Recognition of an Lrp/AsnC family regulator by a nanobody

The target is a transcriptional regulator of the Lrp/AsnC family, or possibly one domain of it, with this sequence: MADEITEFEAKLLKWLVKSDFHIQPWSTKDAAKAFKVSEDEVYDAVAALTKKAPEQIQIFYKDGNVHIAADK

The binder is a nanobody, whose starting sequence is: EVQLVESGGGLVQPGRSLTLSCAASGFDFKFSAMGWYRQAPGKQRELVAAIFIAMERYADSVKGRFTISRDNAKNSIYLQMNSLRPEDTALYYCAKNTEYYPGKVSVETVDYWGQGTQVTVSS

Structure prediction before any mutation:
Amino acid sequence: MADEITEFEAKLLKWLVKSDFHIQPWSTKDAAKAFKVSEDEVYDAVAALTKKAPEQIQIFYKDGNVHIAADK
Amino acid sequence: EVQLVESGGGLVQPGRSLTLSCAASGFDFKFSAMGWYRQAPGKQRELVAAIFIAMERYADSVKGRFTISRDNAKNSIYLQMNSLRPEDTALYYCAKNTEYYPGKVSVETVDYWGQGTQVTVSS
Repeated sequence: MADEITEFEAKLLKWLVKSDFHIQPWSTKDAAKAFKVSEDEVYDAVAALTKKAPEQIQIFYKDGNVHIAADK
Repeated sequence: EVQLVESGGGLVQPGRSLTLSCAASGFDFKFSAMGWYRQAPGKQRELVAAIFIAMERYADSVKGRFTISRDNAKNSIYLQMNSLRPEDTALYYCAKNTEYYPGKVSVETVDYWGQGTQVTVSS
């Protein structure tokens, strides 16, 4: 059974779709502040989204920075 | 100081399984791309598997038999090797990569290597 996207994961994905983190460096700390959750919760949600919604999110690592591109 | 320490290598019979471990230190492990590479005698070092966050990539020769994983609490990556064949015989290296893109994970993207752990598959 495929895991369902959680409520927080859905909110994060919608936020990422509106963001420019494909251009600007990703910050787990800033996202944690925006959602008033821990950095670990943000990390786990990002990791889960790469498995649960692989067609809607791409994460890449370049020049010491993490970038996230998200689609509807 | 970046340190990568591999363990778990050994001599095994064909068809058996082996788990390699790599303990990492000296860098931000959770957001680093890591991989397993191998070098057989007389051959060039090649990518076996890479992991970044939860995204995994495998060499075609090991797909379905090997699984890379990570444990962020232990700052470790693992390689579960099932259905081992004589051609899997090699020195296996843990590595830290500078980049993780589709098609961009290779020997050239490695900035730190471990010392290697020998895997020998023989009757």

The site on the target combines a helical surface, bearing Asp40, Tyr43, Ala47 and Lys51, with strands that carry Ile59, Phe60, Tyr61 and Val66 and a loop containing Asp63. Residues are numbered sequentially along each chain, not by an antibody scheme. All structures and changes in binding are computed, not measured. Each candidate is made from the best design so far, called the baseline, and compared with it.

The first candidate carries A33P in CDR1, where the binder's alanine rests against target Tyr61. The predicted result is a large improvement on the starting design, and the candidate becomes the baseline. Proline keeps the contact with Tyr61. In CDR3, Pro102 reaches target Gln58, Glu99 is no longer near the like charge of target Asp63, and Tyr101 leaves target Lys62. Proline restricts the backbone, so it may hold CDR1 in a suitable shape while fitting compactly against the aromatic ring.

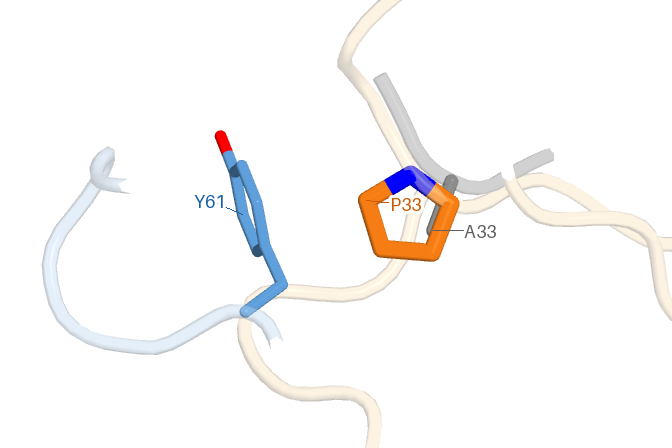
A33P beside target Tyr61, with the old side chain in gray, the new one in orange and the target in blue. Each close-up shows one of several predicted models, with close polar atoms joined by dashes; the text counts only contacts that most of the models share.

The next candidate combines K30Y, F31Y, F52T and Y101L. Binder Lys30 pairs with target Asp40 and touches Tyr43, while binder Phe31 lies against the target's Trp26, Tyr43 and Val66. Binder Phe52 covers the target's strands, and Tyr101 meets target Phe60. Predicted binding falls sharply, and the baseline stands. The variant cannot be placed reliably on the target. Losing a salt bridge and a central aromatic ring could be responsible, but no mutation can be singled out.

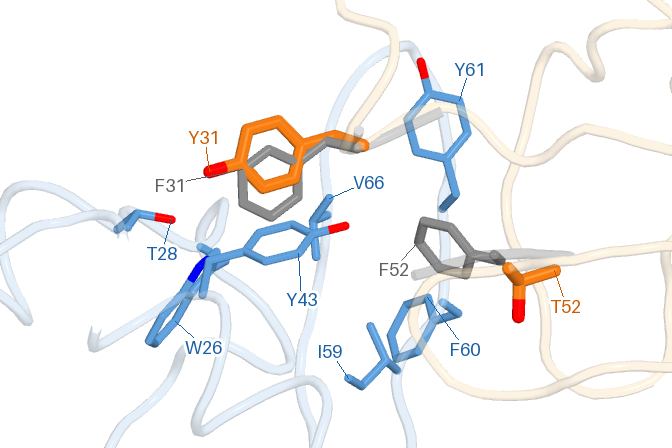
F31Y and F52T, laid onto the baseline's pose, with target Trp26, Tyr43, Ile59, Phe60, Tyr61 and Val66.

Another candidate joins P33A with R57K, N97D and T98S. Binder Pro33 sits on target Tyr61, Arg57 has no lasting contact, and Asn97 and Thr98 only graze the target around Tyr61. The computed effect is strongly detrimental. The replacements make much the same contacts, although binder Ala54 loses a backbone hydrogen bond to target Lys51. Removal of the proline is the likeliest cause, given its earlier benefit, but the other mutations may contribute.

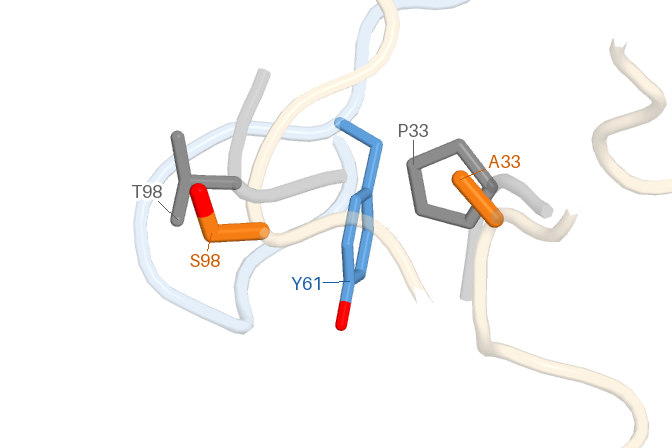
T98S and P33A near target Tyr61.

E56A changes a CDR2 glutamate that forms a salt bridge with target Lys51. Modelled binding is diminished, so the glutamate stays. Alanine makes no persistent contact, and binder Pro102 leaves target Gln58. The lost charge pair probably accounts for the decline, since a methyl group offers lysine no electrostatic partner.

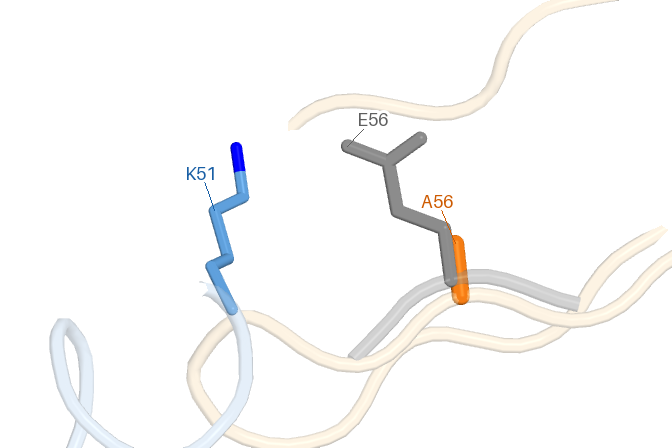
E56A beside target Lys51.

F31V, P33Y, E99M and Y100L come together. Binder Phe31 lies among the target's Trp26, Tyr43 and Val66. The other residues all meet target Tyr61: Pro33 by packing, Glu99 faintly, and Tyr100 through a hydrogen bond between backbones. The prediction is a large regression from the baseline, with no dependable bound arrangement. Valine may underfill the space left by phenylalanine and tyrosine may crowd position 33, though these effects cannot be separated.

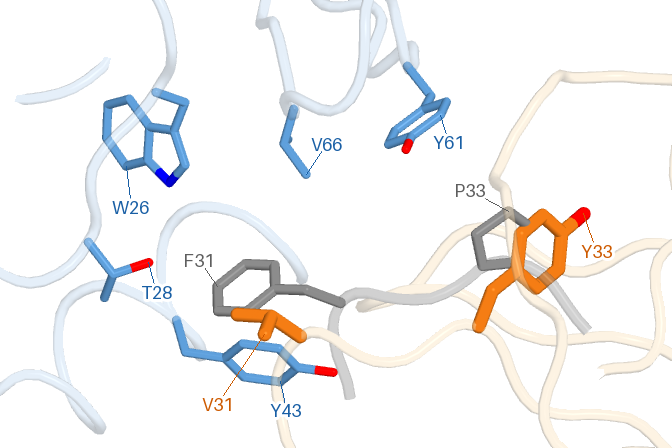
F31V and P33Y with target Trp26, Thr28, Tyr43, Tyr61 and Val66.

F31W alone alters the same binder phenylalanine, which touches target Trp26, Tyr43 and Val66. Predicted binding rises sharply, and Trp31 joins Pro33 in the baseline. Tryptophan retains those partners and also reaches target Thr28 and Val46, while binder Pro102 loses target Gln58. The larger ring system appears to fill the space between helices and strand more completely, burying more nonpolar surface.

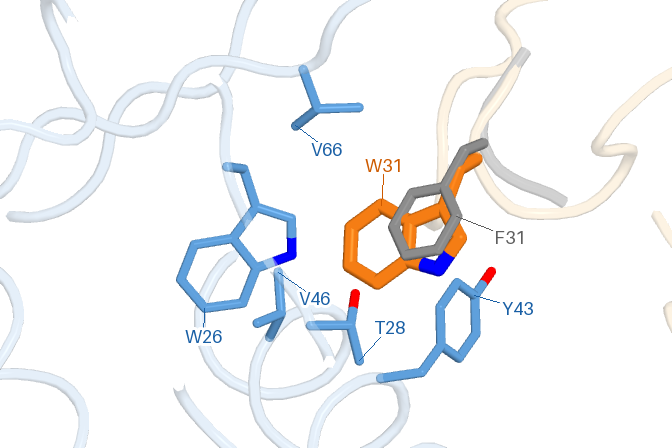
F31W among target Trp26, Thr28, Tyr43, Val46 and Val66.

P33I puts a branched side chain in place of the proline that lies on target Tyr61. The expected effect on binding is strongly unfavorable. Isoleucine still touches Tyr61, and binder Pro102 gains target Phe60. However, binder Trp31 loses target Thr28 and Val46, and binder Phe52 loses Phe60. This suggests that proline helps to position the surrounding aromatic residues in a way that hydrophobicity alone cannot.

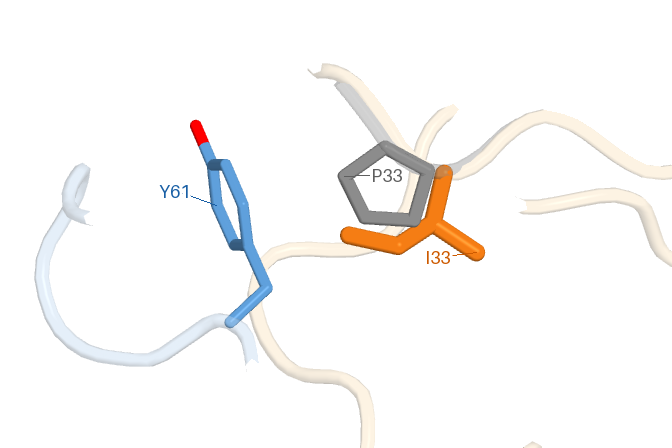
P33I beside target Tyr61.

S32W enlarges a CDR1 serine that only brushes target Tyr61. Computed binding is greatly diminished. The tryptophan does lie against Tyr61, but the backbone hydrogen bond between that residue and binder Tyr100 disappears. The added bulk probably pushes the two backbones apart, costing more than the new contact provides.

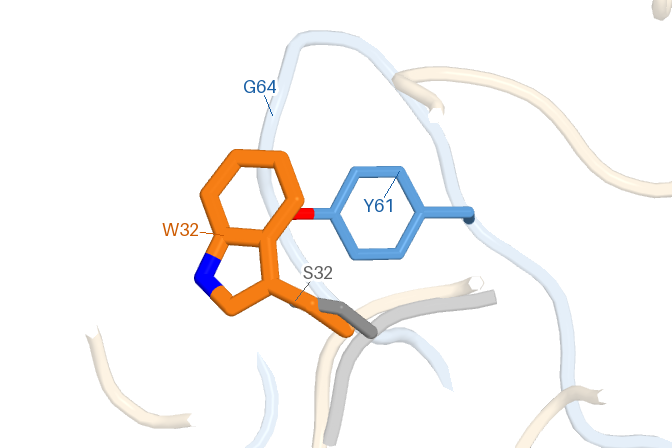
S32W with target Tyr61 and Gly64.

Y101L replaces a CDR3 tyrosine that, in this baseline, touches target Phe60 and Lys62. The prediction shows essentially no change from the baseline, which keeps its tyrosine. Leucine holds on to Phe60 but not Lys62, and the salt bridge from binder Glu56 to target Lys51, which comes and goes among the models, reappears. An aliphatic side chain seems to serve about as well as a ring here.

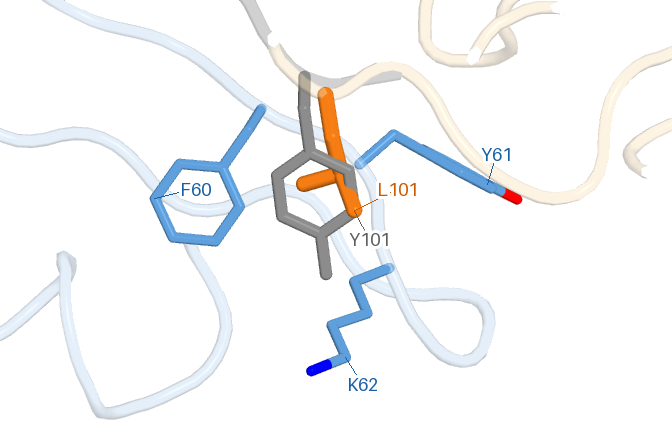
Y101L with target Phe60, Tyr61 and Lys62.

N97F changes a CDR3 asparagine in marginal contact with target Tyr61. Predicted binding stays about level, and the baseline is unchanged. Phenylalanine engages Tyr61 no more than asparagine does, although binder Pro102 regains target Gln58. The side chain probably lies too far from the target to matter much.

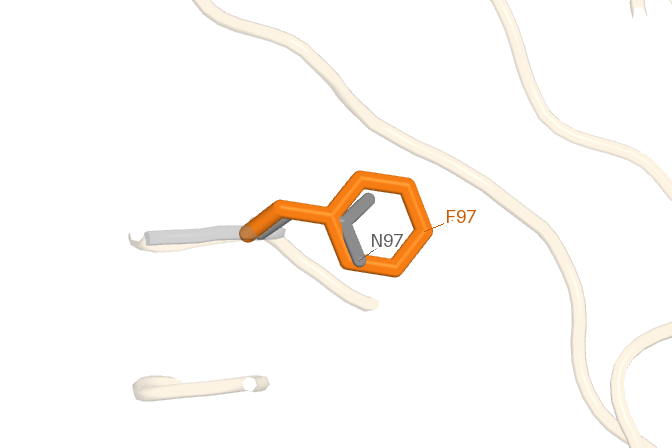
N97F, with no target residue near enough to be drawn.

The next candidate combines P33E, K96Y, T98V and Y100I. All these binder positions border target Tyr61: Pro33 rests on it, Lys96 and Thr98 skim it, and Tyr100 bonds to its backbone. The modelled effect is severely detrimental, and no reliable complex emerges. Exchanging the rigid proline for a flexible, charged residue is a plausible cause, but the CDR3 mutations could matter as well.

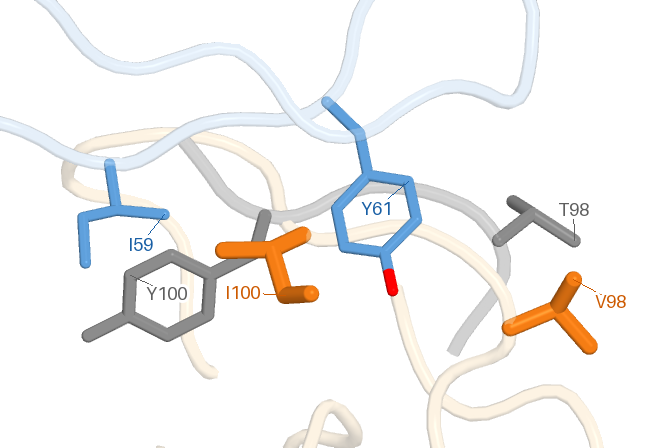
Y100I and T98V with target Ile59 and Tyr61.

K30R, N97F, T98M and E99D are then made together. Binder Lys30 forms a salt bridge with target Asp40 and meets Tyr43 through packing and a backbone hydrogen bond. The CDR3 residues make only glancing contact with the target between Tyr61 and Asp63. Predicted binding is enhanced, and all four mutations enter the baseline.

Arg30 keeps the salt bridge and packing, though not the hydrogen bond, and Phe97 remains peripheral. Met98 lies against target Asp63 and pairs its backbone with those of Asp63 and Gly64. Asp99 bonds to the backbone of Asp63 despite their like charges. Elsewhere, binder Trp31 and Ser32 gain hydrogen bonds to target Thr28 and Tyr61, respectively, and Pro102 reaches target Ile59. Closer pairing of CDR3 with the target's loop is a reasonable explanation, but the credit belongs to the set.

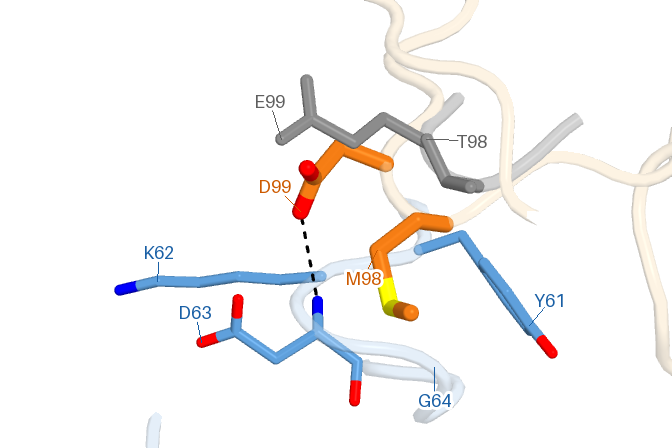
T98M and E99D with target Tyr61, Lys62, Asp63 and Gly64.

D99N removes the charge from the binder aspartate that bonds to the backbone of target Asp63. The computed result is no appreciable change from the baseline, so Asp99 remains. Asparagine preserves the hydrogen bond without placing like charges together, which suggests that the repulsion costs little.

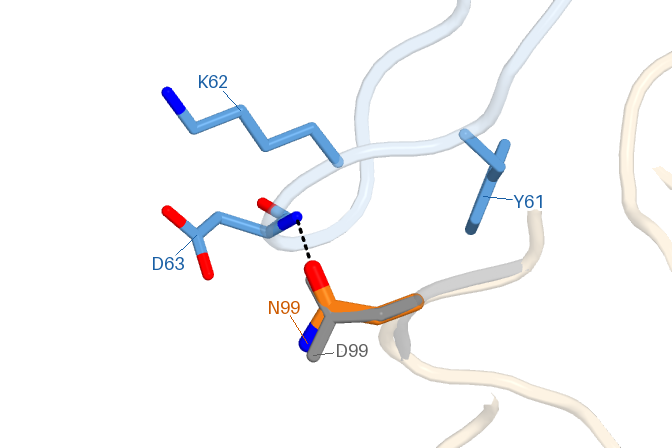
D99N with target Tyr61, Lys62 and Asp63.

R30F replaces the binder arginine that pairs with target Asp40 and lies along Tyr43. Predicted binding goes down. Phenylalanine maintains the contact with Tyr43 but cannot form the salt bridge, so the positive charge appears to contribute something that packing does not replace.

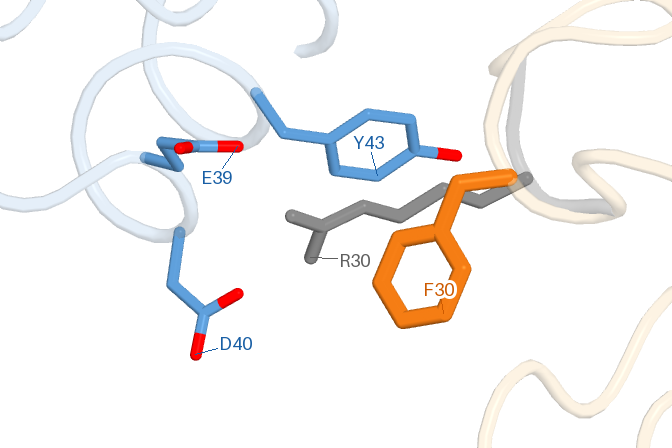
R30F with target Glu39, Asp40 and Tyr43.

F52W enlarges the CDR2 ring that spans target Ile59, Phe60, Tyr61 and Val66. The expected effect on binding is detrimental. Tryptophan touches the same residues, while binder Ile53 loses target Ile59 and binder Pro102 loses target Phe60. Phenylalanine seems to fill this space already, so extra bulk may only displace its neighbors.

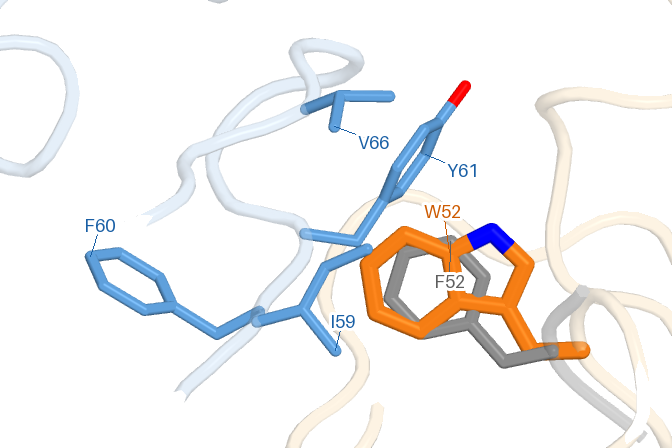
F52W with target Ile59, Phe60, Tyr61 and Val66.

P33L substitutes leucine for the binder proline resting on target Tyr61. Modelled binding is greatly diminished, and the baseline stands. Leucine finds no stable contact. Binder Ser32 loses its hydrogen bond to target Tyr61, Met55 leaves target Ile59, and Met98 loses its backbone bond to target Asp63, although Arg30 gains one to target Tyr43. Losses across all the CDRs again point to a structural role for proline.

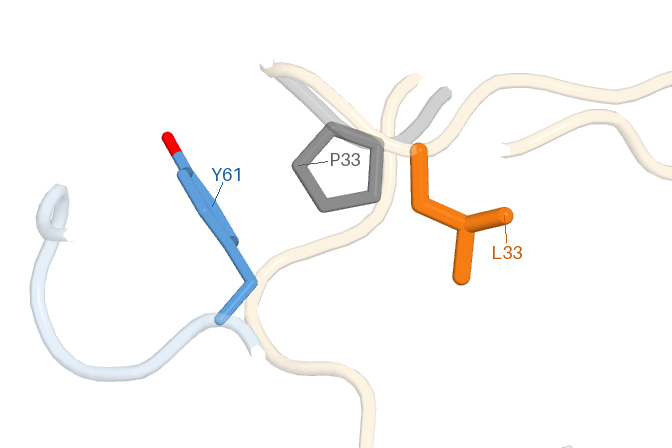
P33L near target Tyr61.

The best design carries K30R, F31W, A33P, N97F, T98M and E99D. It is predicted to bind far better than the starting nanobody, through a confidently modelled interface, and its sequence is: EVQLVESGGGLVQPGRSLTLSCAASGFDFRWSPMGWYRQAPGKQRELVAAIFIAMERYADSVKGRFTISRDNAKNSIYLQMNSLRPEDTALYYCAKFMDYYPGKVSVETVDYWGQGTQVTVSS

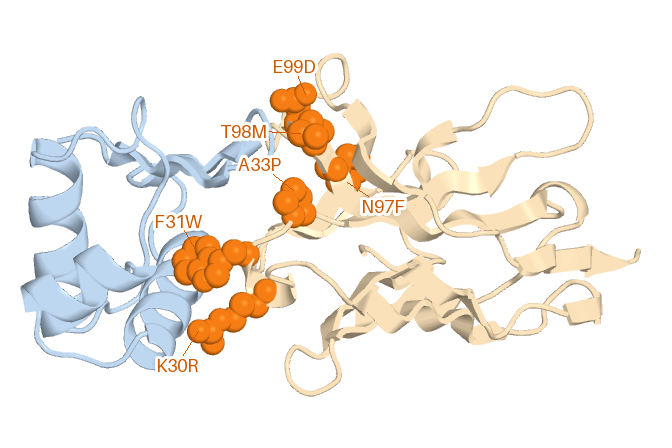
The whole final complex, with the target in pale blue, the binder in pale orange and the side chains that differ from the start as orange spheres.

For this target, the predictions favor aromatic residues sized to their sites. Binder position 31 suits tryptophan, which reaches the target's Trp26, Thr28, Tyr43, Val46 and Val66, whereas position 52 does better with phenylalanine across the strands. Proline is favored at binder position 33, against target Tyr61. Complementary charges also appear useful: a basic residue at 30 for target Asp40 and, although its salt bridge is intermittent, glutamate at 56 for target Lys51.

In CDR3, the favored arrangement has binder residues 98 to 100 hydrogen bonded to the target's backbone at Tyr61, Asp63 and Gly64, while positions 97, 99 and 101 each tolerate the single mutation tried. The predictions argue against replacing Pro33, removing either charge partner, or putting tryptophan at 32 or 52, where added bulk comes at the expense of neighboring contacts.